# Recognition of a longin domain by a 90-residue minibinder

The target is a longin domain-containing protein from Protostomia.

Target sequence: MALMTMIARFVDGLPLVGTMQEDEQSGRSILEYQNQAKLLFRKLGPNSPTRCSIETGPYLFHYLIEHDVCYLVMCDKMFSKRIAFNYLEDIAQEFHNNYGRRVNTVTRPYAFIEFDIYIQKARKALTDRRRNINTINNQLQDVQRIM

Starting binder: SREEEDRRELAYLLVRFFFNRYGGDSSSVLVSRKAFVRGRFQFDSDFSSFDPDEFLDRLTHYPIEDEDGRYRVSYRTMDDGSLELRLSED

In silico complex, binder last:
């Protein structure tokens, strides 16, 4: 499950898009992981990998760096890395197309908060793809058991 | 002052966020008090004391002006404590 998405400027870690998380039972812990992601953004530098997965408690951070912007998603550990990076690539393409020229000129955090709408659409599509994969895997497990 | 301008900009950011996420075609949006407080803490690092009603009152004294026109934010606290945010043309 994709639990949190964050977008920040690479050079200084300035938050560019914030989104409100829907997990009501872990609202306090989401804020803690949000702060961990902010610390990660400030630690990234020219020698950091442009694609990386980082374990943080029961979750994984996946991040992608493109065009001076960092795109991060937090998922539970069972979530497919391939699907998570496809999601990040989709997010990065749309964000760059709409806001890429303004990234280096903004000075206030969350300047592109309207992008939240696209993030929510992309998350819904991501959830539907995950369910389809899990259904196929369960069917293969049943066949293997019979054999 | 700088602090008043920063708080006004944060209030405007939250209104933009809630109308963008939940407003659709409507000029009003219903936001739970919990969601409003959570949005404030997710978009701001200042953890000082916070009263949603006092925070929203700052917006209702200052119209919002953009390329589409000049607007006022108003709000009403519902019986269950949720907040109805409304934009109207000034």
């Amino acid at each position: 499950m994709a639990l949190m998405t964050m977008i920040a400027r690479f050079v200084d870690g300035l938050p560019l898009v914030g989104t409100m998380q829907e997990d009501e039972q872990s609202g306090r812990s989401i804020l803690e992981y949000q702060n961990q992601a902010k610390l990660l953004f400030r630690k990234l530098g020219p020698n950091s990998p442009t694609r990386c997965s980082i374990e943080t408690g029961p979750y994984l951070f996946h991040y992608l760096i493109e065009h001076d912007v960092c795109y991060l998603v937090m998922c539970d550990k069972m979530f497919s890395k391939r699907i998570a990076f496809n999601y990040l690539e989709d997010i990065a393409q749309e964000f760059h197309n709409n806001y890429g020229r303004r990234v280096n000129t903004v000075t206030r955090p969350y300047a592109f908060i309207e992008f939240d709408i696209y993030i929510q659409k992309a998350r819904k599509a991501l959830t539907d793809r995950r369910r389809n994969i899990n259904t196929i895997n369960n069917q293969l497990q049943d066949v293997q058991r019979i054999m | 002052s700088r602090e008043e301008e920063d708080r006004r900009e944060l209030a405007y950011l939250l209104v933009r966020f809630f109308f963008n996420r939940y407003g659709g075609d409507s000029s009003s949006v219903l936001v739970s008090r919990k969601a409003f407080v959570r949005g404030r803490f997710q978009f701001d690092s200042d953890f000082s004391s916070f009263d949603p009603d006092e925070f929203l009152d700052r917006l209702t004294h200052y119209p919002i002006e953009d390329e589409d026109g000049r607007y006022r934010v108003s709000y009403r606290t519902m019986d269950d404590g949720s907040l109805e945010l409304r934009l109207s043309e000034d």

All structures and binding effects described here are computed, not measured.

The starting design rests on two helices. On helix 1, Leu13 and Phe17 lie against target Ile113, while Asp6 and Glu9 pair with target Arg108, Arg16 with target Glu114, and Arg21 with target Asp116. On helix 2, Arg38 and Gln42 meet target Met20, and Phe43 touches target Gly18, Tyr110 and Ile113. Each trial alters the working design, the best binder so far.

Trial 1. Asp6Glu, Arg38Asn and Gly39Val together appear, in the model, to boost binding. Glu6 gives up the salt bridge to target Arg108. Asn38 hydrogen-bonds to the backbone of target Glu22 instead of Gln21, and Val39 packs against target Met20 and Glu22, where glycine offered little. Closer packing may contribute, though no change is tested alone. All three are kept.

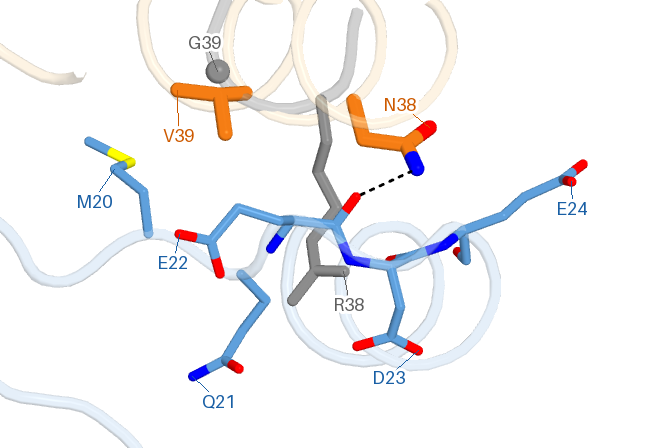
Arg38Asn and Gly39Val beside target residues Met20 to Glu24, with old side chains gray, new ones orange and the target's residues blue. These views use one predicted model apiece and draw its polar contacts as dashes; the text follows the consensus of the predictions, so the two can differ.

Trial 2. Asn38Arg with Gln42Phe leaves a large predicted advantage to the working design. The variant has no reliable placement on the target. Asn38 bonded to the backbone of target Glu22, and Gln42 to target Gln21 and Gln34, so replacing both polar partners at once may be costly.

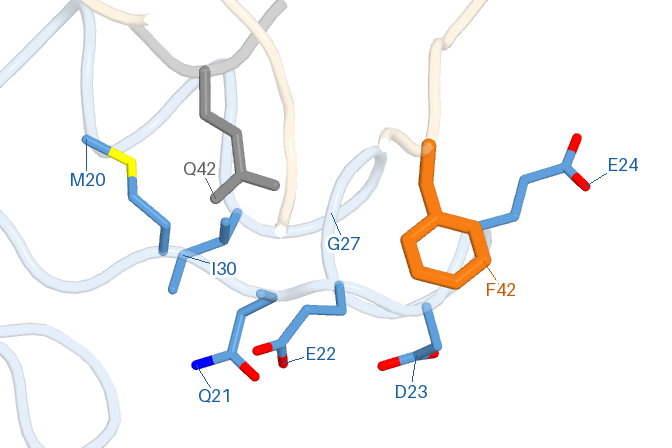
Gln42Phe near target Met20, Gln21 and Ile30, with the variant laid onto the earlier design's pose.

Trial 3. Leu13Val, Lys34Arg and Gln42Phe bring a probable impairment in computed binding. Phe42 spreads across target Met4, Gly18, Thr19 and Met20, but the binder shifts. Val13 keeps target Tyr110 and loses Ile113, while Arg34 only grazes the target. Binder Arg16 and Asn20 lose hydrogen bonds to the target backbone, so gains on helix 2 may be outweighed on helix 1.

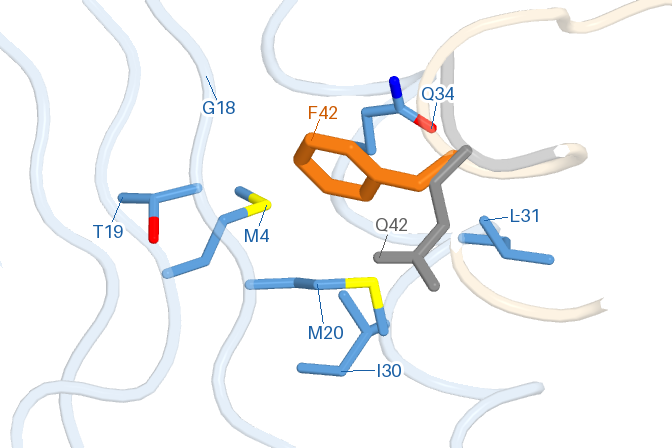
Gln42Phe among target Met4, Gly18, Thr19, Met20 and Gln34.

Trial 4. With Glu5Asp and Leu13Tyr in place, the target is predicted to be engaged far less well. No dependable complex emerges. Glu5 formed a salt bridge with target Arg108, and Leu13 fitted against target Tyr110 and Ile113. Aspartate may be too short, or tyrosine too bulky.

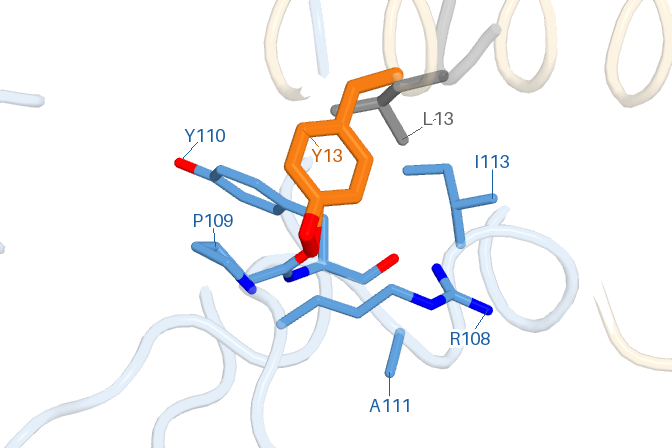
Leu13Tyr beside target Tyr110 and Ile113.

Trial 5. Gln42Phe with Pro52Leu appears neutral in the prediction. Position 52 makes no lasting target contact either way. Phe42 gains target Met4, Gly18 and Thr19 and bonds to Gln34 through its backbone, but the hydrogen bond to target Gln21 goes. This looks like an even trade of polar contact for packing, and the working design stands.

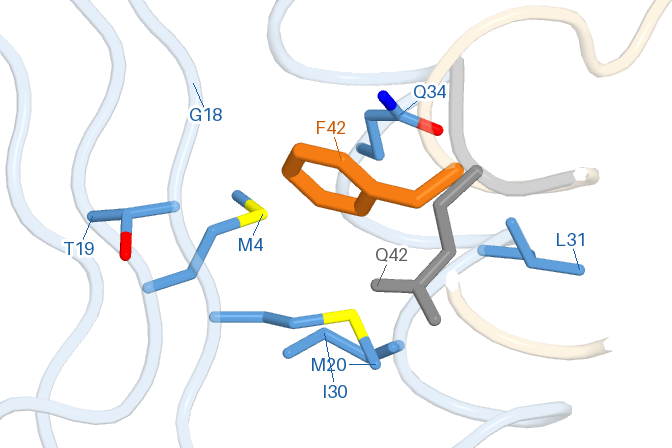
Gln42Phe against target Met4, Gly18, Thr19, Met20 and Gln34.

Trial 6. For Arg16Glu, Phe41Glu and Gln42Phe, the computed advantage lies with the working design. Glu41 touches target Leu31 and Phe42 again reaches target Met4 and Gly18, but position 16 now sets a negative charge beside its former salt-bridge partner, target Glu114. The binder shifts, and its Glu9 loses target Arg108. Charge repulsion is a plausible cause.

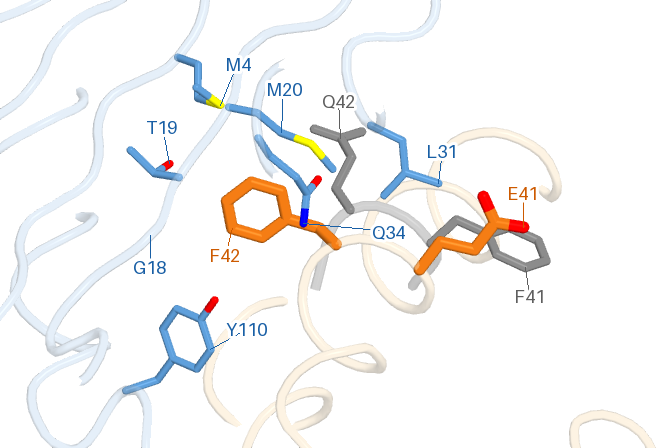
Gln42Phe and Phe41Glu near target Met20, Leu31 and Gln34.

Trial 7. Glu5Pro with Arg21Leu gives a probable, and large, impairment in modelled binding. The binder's position becomes uncertain. Leucine cannot reproduce Arg21's salt bridge to target Asp116 or its side-chain hydrogen bonding near target Met20. Proline removes the charge that paired with target Arg108 and may disturb helix 1.

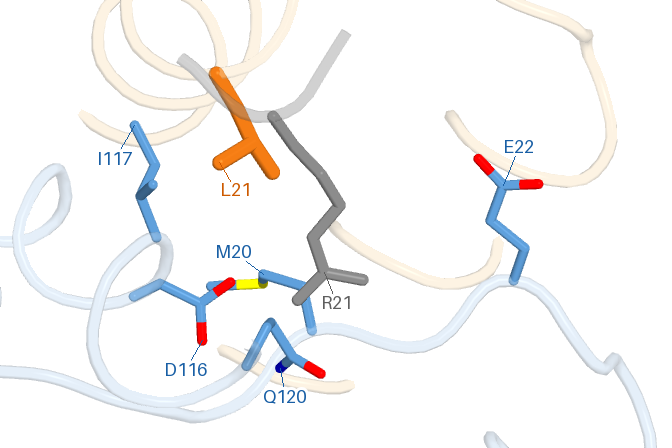
Arg21Leu near target Met20, Asp116 and Gln120.

Trial 8. With Phe43Val and Ser45His, predicted engagement is far worse, and no credible pose is found. Phe43 spanned target Met20, Tyr110 and Ile113, a nonpolar patch that valine is probably too small to cover. Histidine also adds bulk where Ser45 only brushed target Leu31 and Asn35.

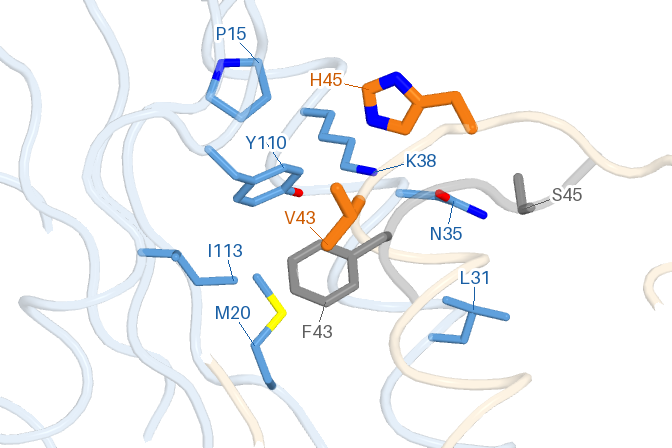
Phe43Val and Ser45His near target Met20, Asn35, Tyr110 and Ile113.

Trial 9. Arg40Phe with Gln42Phe appears to strengthen predicted binding. Phe42 lies on target Gly18, Thr19, Met20, Ile30 and Gln34. Binder Arg21 gains a hydrogen bond to target Thr19, and binder Phe41 settles on target Leu31, although binder Phe17 loses some packing. Position 40 has no stable target contact, so the contacts do not explain why this pair outperforms that of trial 5. Both changes are kept.

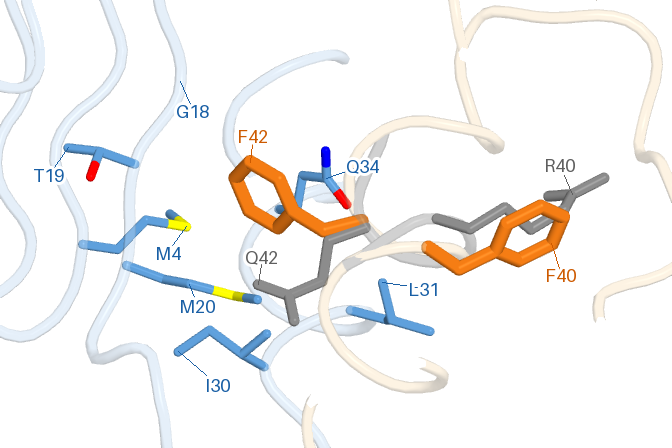
Gln42Phe and Arg40Phe, shown with target Gly18, Thr19, Met20, Ile30 and Gln34.

Trial 10. Tyr12Asp, Ala35Asn and Ser45Asp tie with the working design in computed binding. Asn35 adds a hydrogen bond to target Glu22, and Asp12 makes no steady contact. Asp45 replaces serine's hydrogen bonds to target Gln34 and Lys38 with a salt bridge to Lys38. The new polar contacts may only repay those lost, and none of the changes is retained.

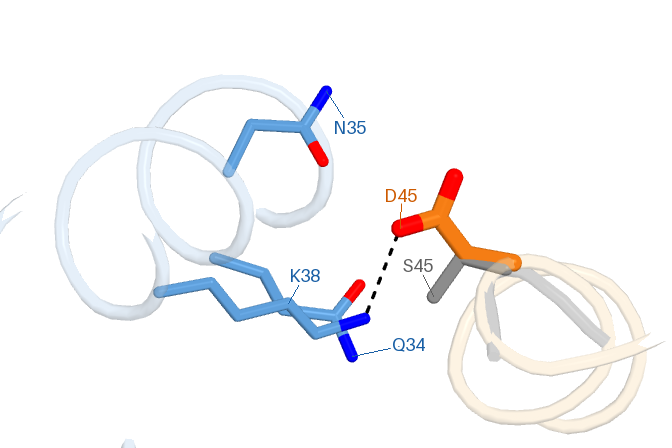
Ser45Asp beside target Gln34, Asn35 and Lys38.

Trial 11. Leu13Tyr with Arg21Lys is expected to impair binding severely. The model cannot place this variant with confidence. Lysine keeps the charge but lacks the branched group that probably lets Arg21 link target Thr19, Met20 and Asp116. Tyr13 may crowd target Tyr110 and Ile113, and it also featured in trial 4, so lysine cannot be singled out.

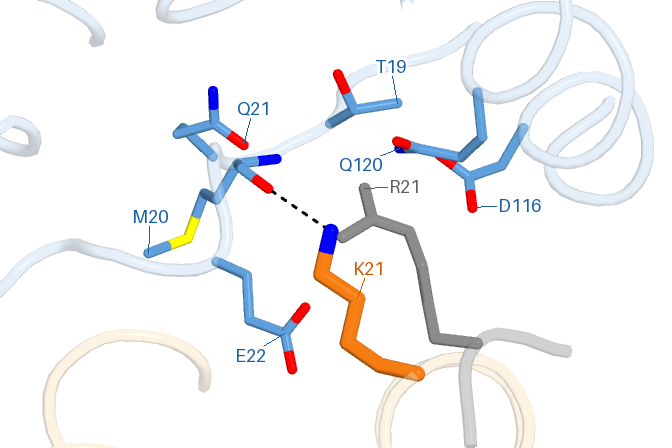
Arg21Lys near target Thr19, Met20 and Asp116.

Trial 12. With Asn38Arg and Ser45Glu in place, the target is predicted to be held less well. Arg38 packs on target Met20 but gives up asparagine's hydrogen bond, by now to the backbone of target Glu24. Glu45 scarcely reaches target Lys38, and serine's hydrogen bonds disappear. Shorter polar side chains seem to fit these sites better.

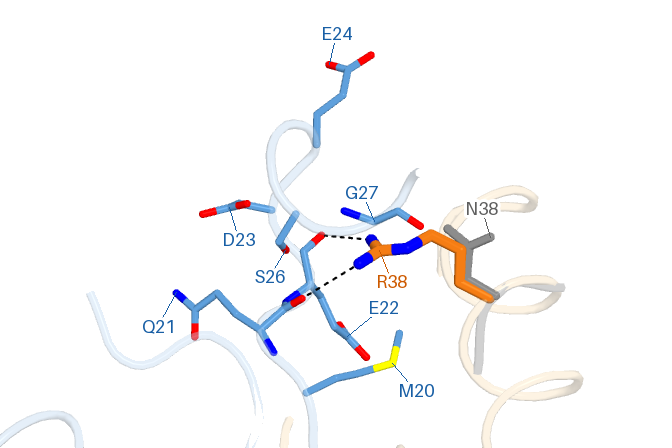
Asn38Arg beside target residues Met20 to Glu24.

Trial 13. Arg21Ser, Tyr22Arg and Phe43Leu appear to compromise modelled binding heavily. No trustworthy arrangement results. Serine is too short to maintain Arg21's network, Tyr22 had hydrogen-bonded to target Asp23, and leucine offers target Tyr110 and Ile113 less surface than Phe43. Any of these could matter.

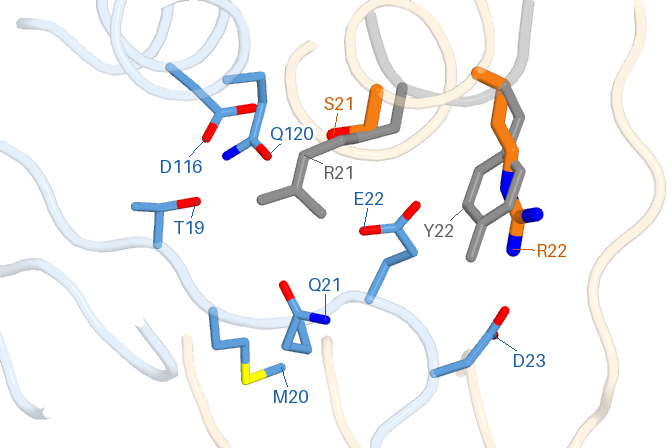
Arg21Ser and Tyr22Arg near target Thr19, Asp23 and Asp116, with the variant laid onto the earlier design's pose.

Trial 14. Leu13Asn with Asp46Tyr concedes a large predicted advantage to the working design. Polar Asn13 retains target Ile113 but loses Tyr110. Asp46 had a salt bridge to target Lys38 and a hydrogen bond to target Tyr110, whereas Tyr46 touches only target Pro109. Binder Arg16 also loses its salt bridge to target Glu114. Both helices seem to loosen their hold.

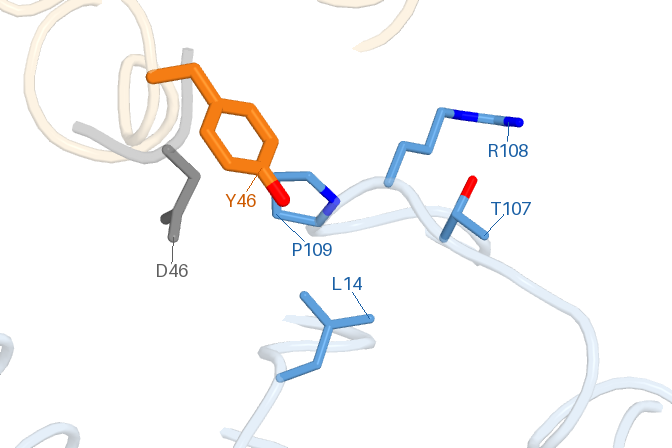
Asp46Tyr near target Leu14, Thr107, Arg108 and Pro109, with the old binder laid onto the new pose.

Trial 15. Leu13Val with Tyr75Leu is a probable improvement in computed binding. Val13 keeps both target Tyr110 and Ile113, unlike in trial 3, and position 75, on a binder strand, makes no persistent contact. Binder Tyr12 replaces Asn20 as hydrogen-bond partner to target Glu114, while binder Phe17 regains target Met20 and binder Phe43 reaches target Gly18. Valine may let the helices seat more closely, though its effect is not isolated. Both changes are kept.

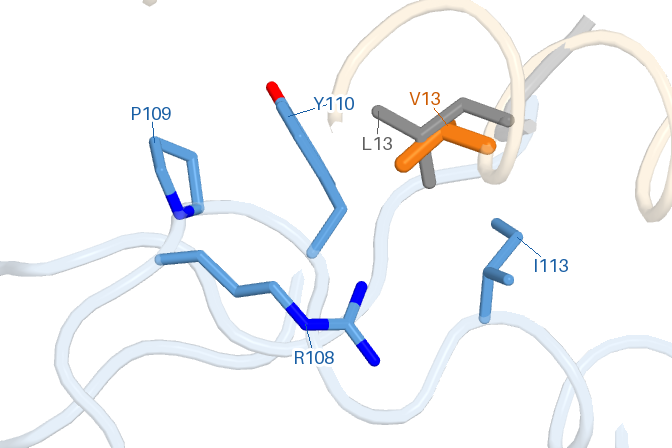
Leu13Val against target Tyr110 and Ile113.

Trial 16. With Tyr12Leu and Phe43Asp, the target is expected to be engaged far more weakly. The variant finds no convincing pose. Leucine lacks the hydroxyl with which Tyr12 could bond to target Glu114. Aspartate brings a charge to where Phe43 covered target Gly18, Tyr110 and Ile113, which is probably unfavorable.

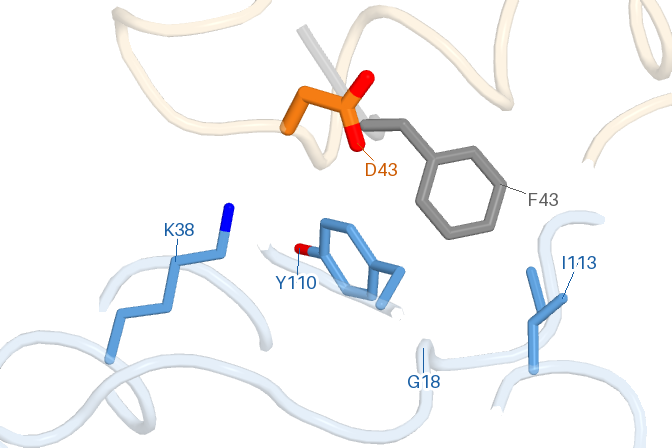
Phe43Asp near target Gly18, Tyr110 and Ile113.

Trial 17. Tyr22Gly with Phe42Met appears to weaken predicted binding sharply. Met42 keeps target Met20 and Gln34 but loses Met4, Gly18 and Thr19, suggesting that a flexible chain fills this site less well than a ring. Tyr22 had no steady contact in the working design, but glycine may destabilize helix 1.

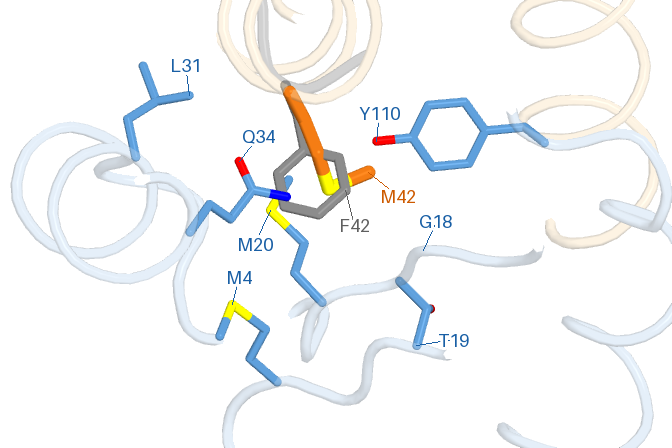
Phe42Met among target Met4, Gly18, Thr19, Met20 and Gln34.

The best design overall comes from trial 15 and carries Asp6Glu, Leu13Val, Arg38Asn, Gly39Val, Arg40Phe, Gln42Phe and Tyr75Leu. It is predicted to bind far better than the start, through a confidently modelled interface.

Final binder: SREEEERRELAYVLVRFFFNRYGGDSSSVLVSRKAFVNVFFFFDSDFSSFDPDEFLDRLTHYPIEDEDGRYRVSLRTMDDGSLELRLSED

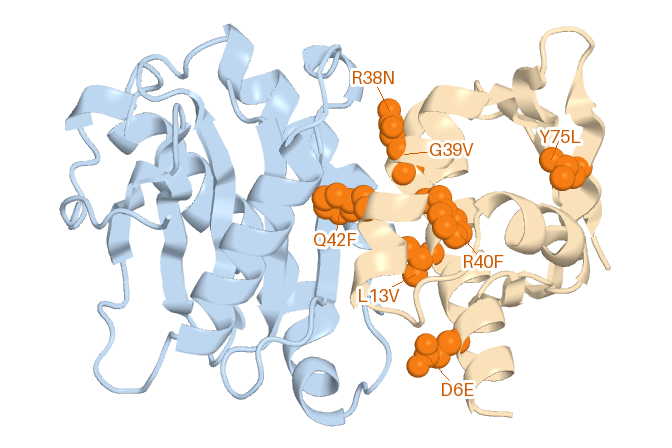
The final complex, with the target pale blue, the binder pale orange and side chains that differ from the start as orange spheres.

The predictions favor a nonpolar center bordered by well-matched polar groups, although every trial combines changes and each preference is an inference. On the binder, they favor phenylalanine at 43 over target Tyr110 and Ile113, with a compact aliphatic residue at 13 beside it. Phenylalanine at 42 suits the surface around target Gly18 to Met20, with a gain seen only alongside Phe40. Binder Phe17 and Phe41 complete the packing on target Met20 and Leu31.

Around this center, the predictions favor binder Arg21 for target Thr19, Met20 and Asp116, binder Asp46 for target Lys38 and Tyr110, and binder Tyr12 for target Glu114. Short polar residues suit binder positions 38 and 45. The choices to avoid in the binder are tyrosine or asparagine at 13, a smaller or charged residue at 43, a negative charge at 16, and any replacement that breaks the polar contacts of Arg21 or Asp46.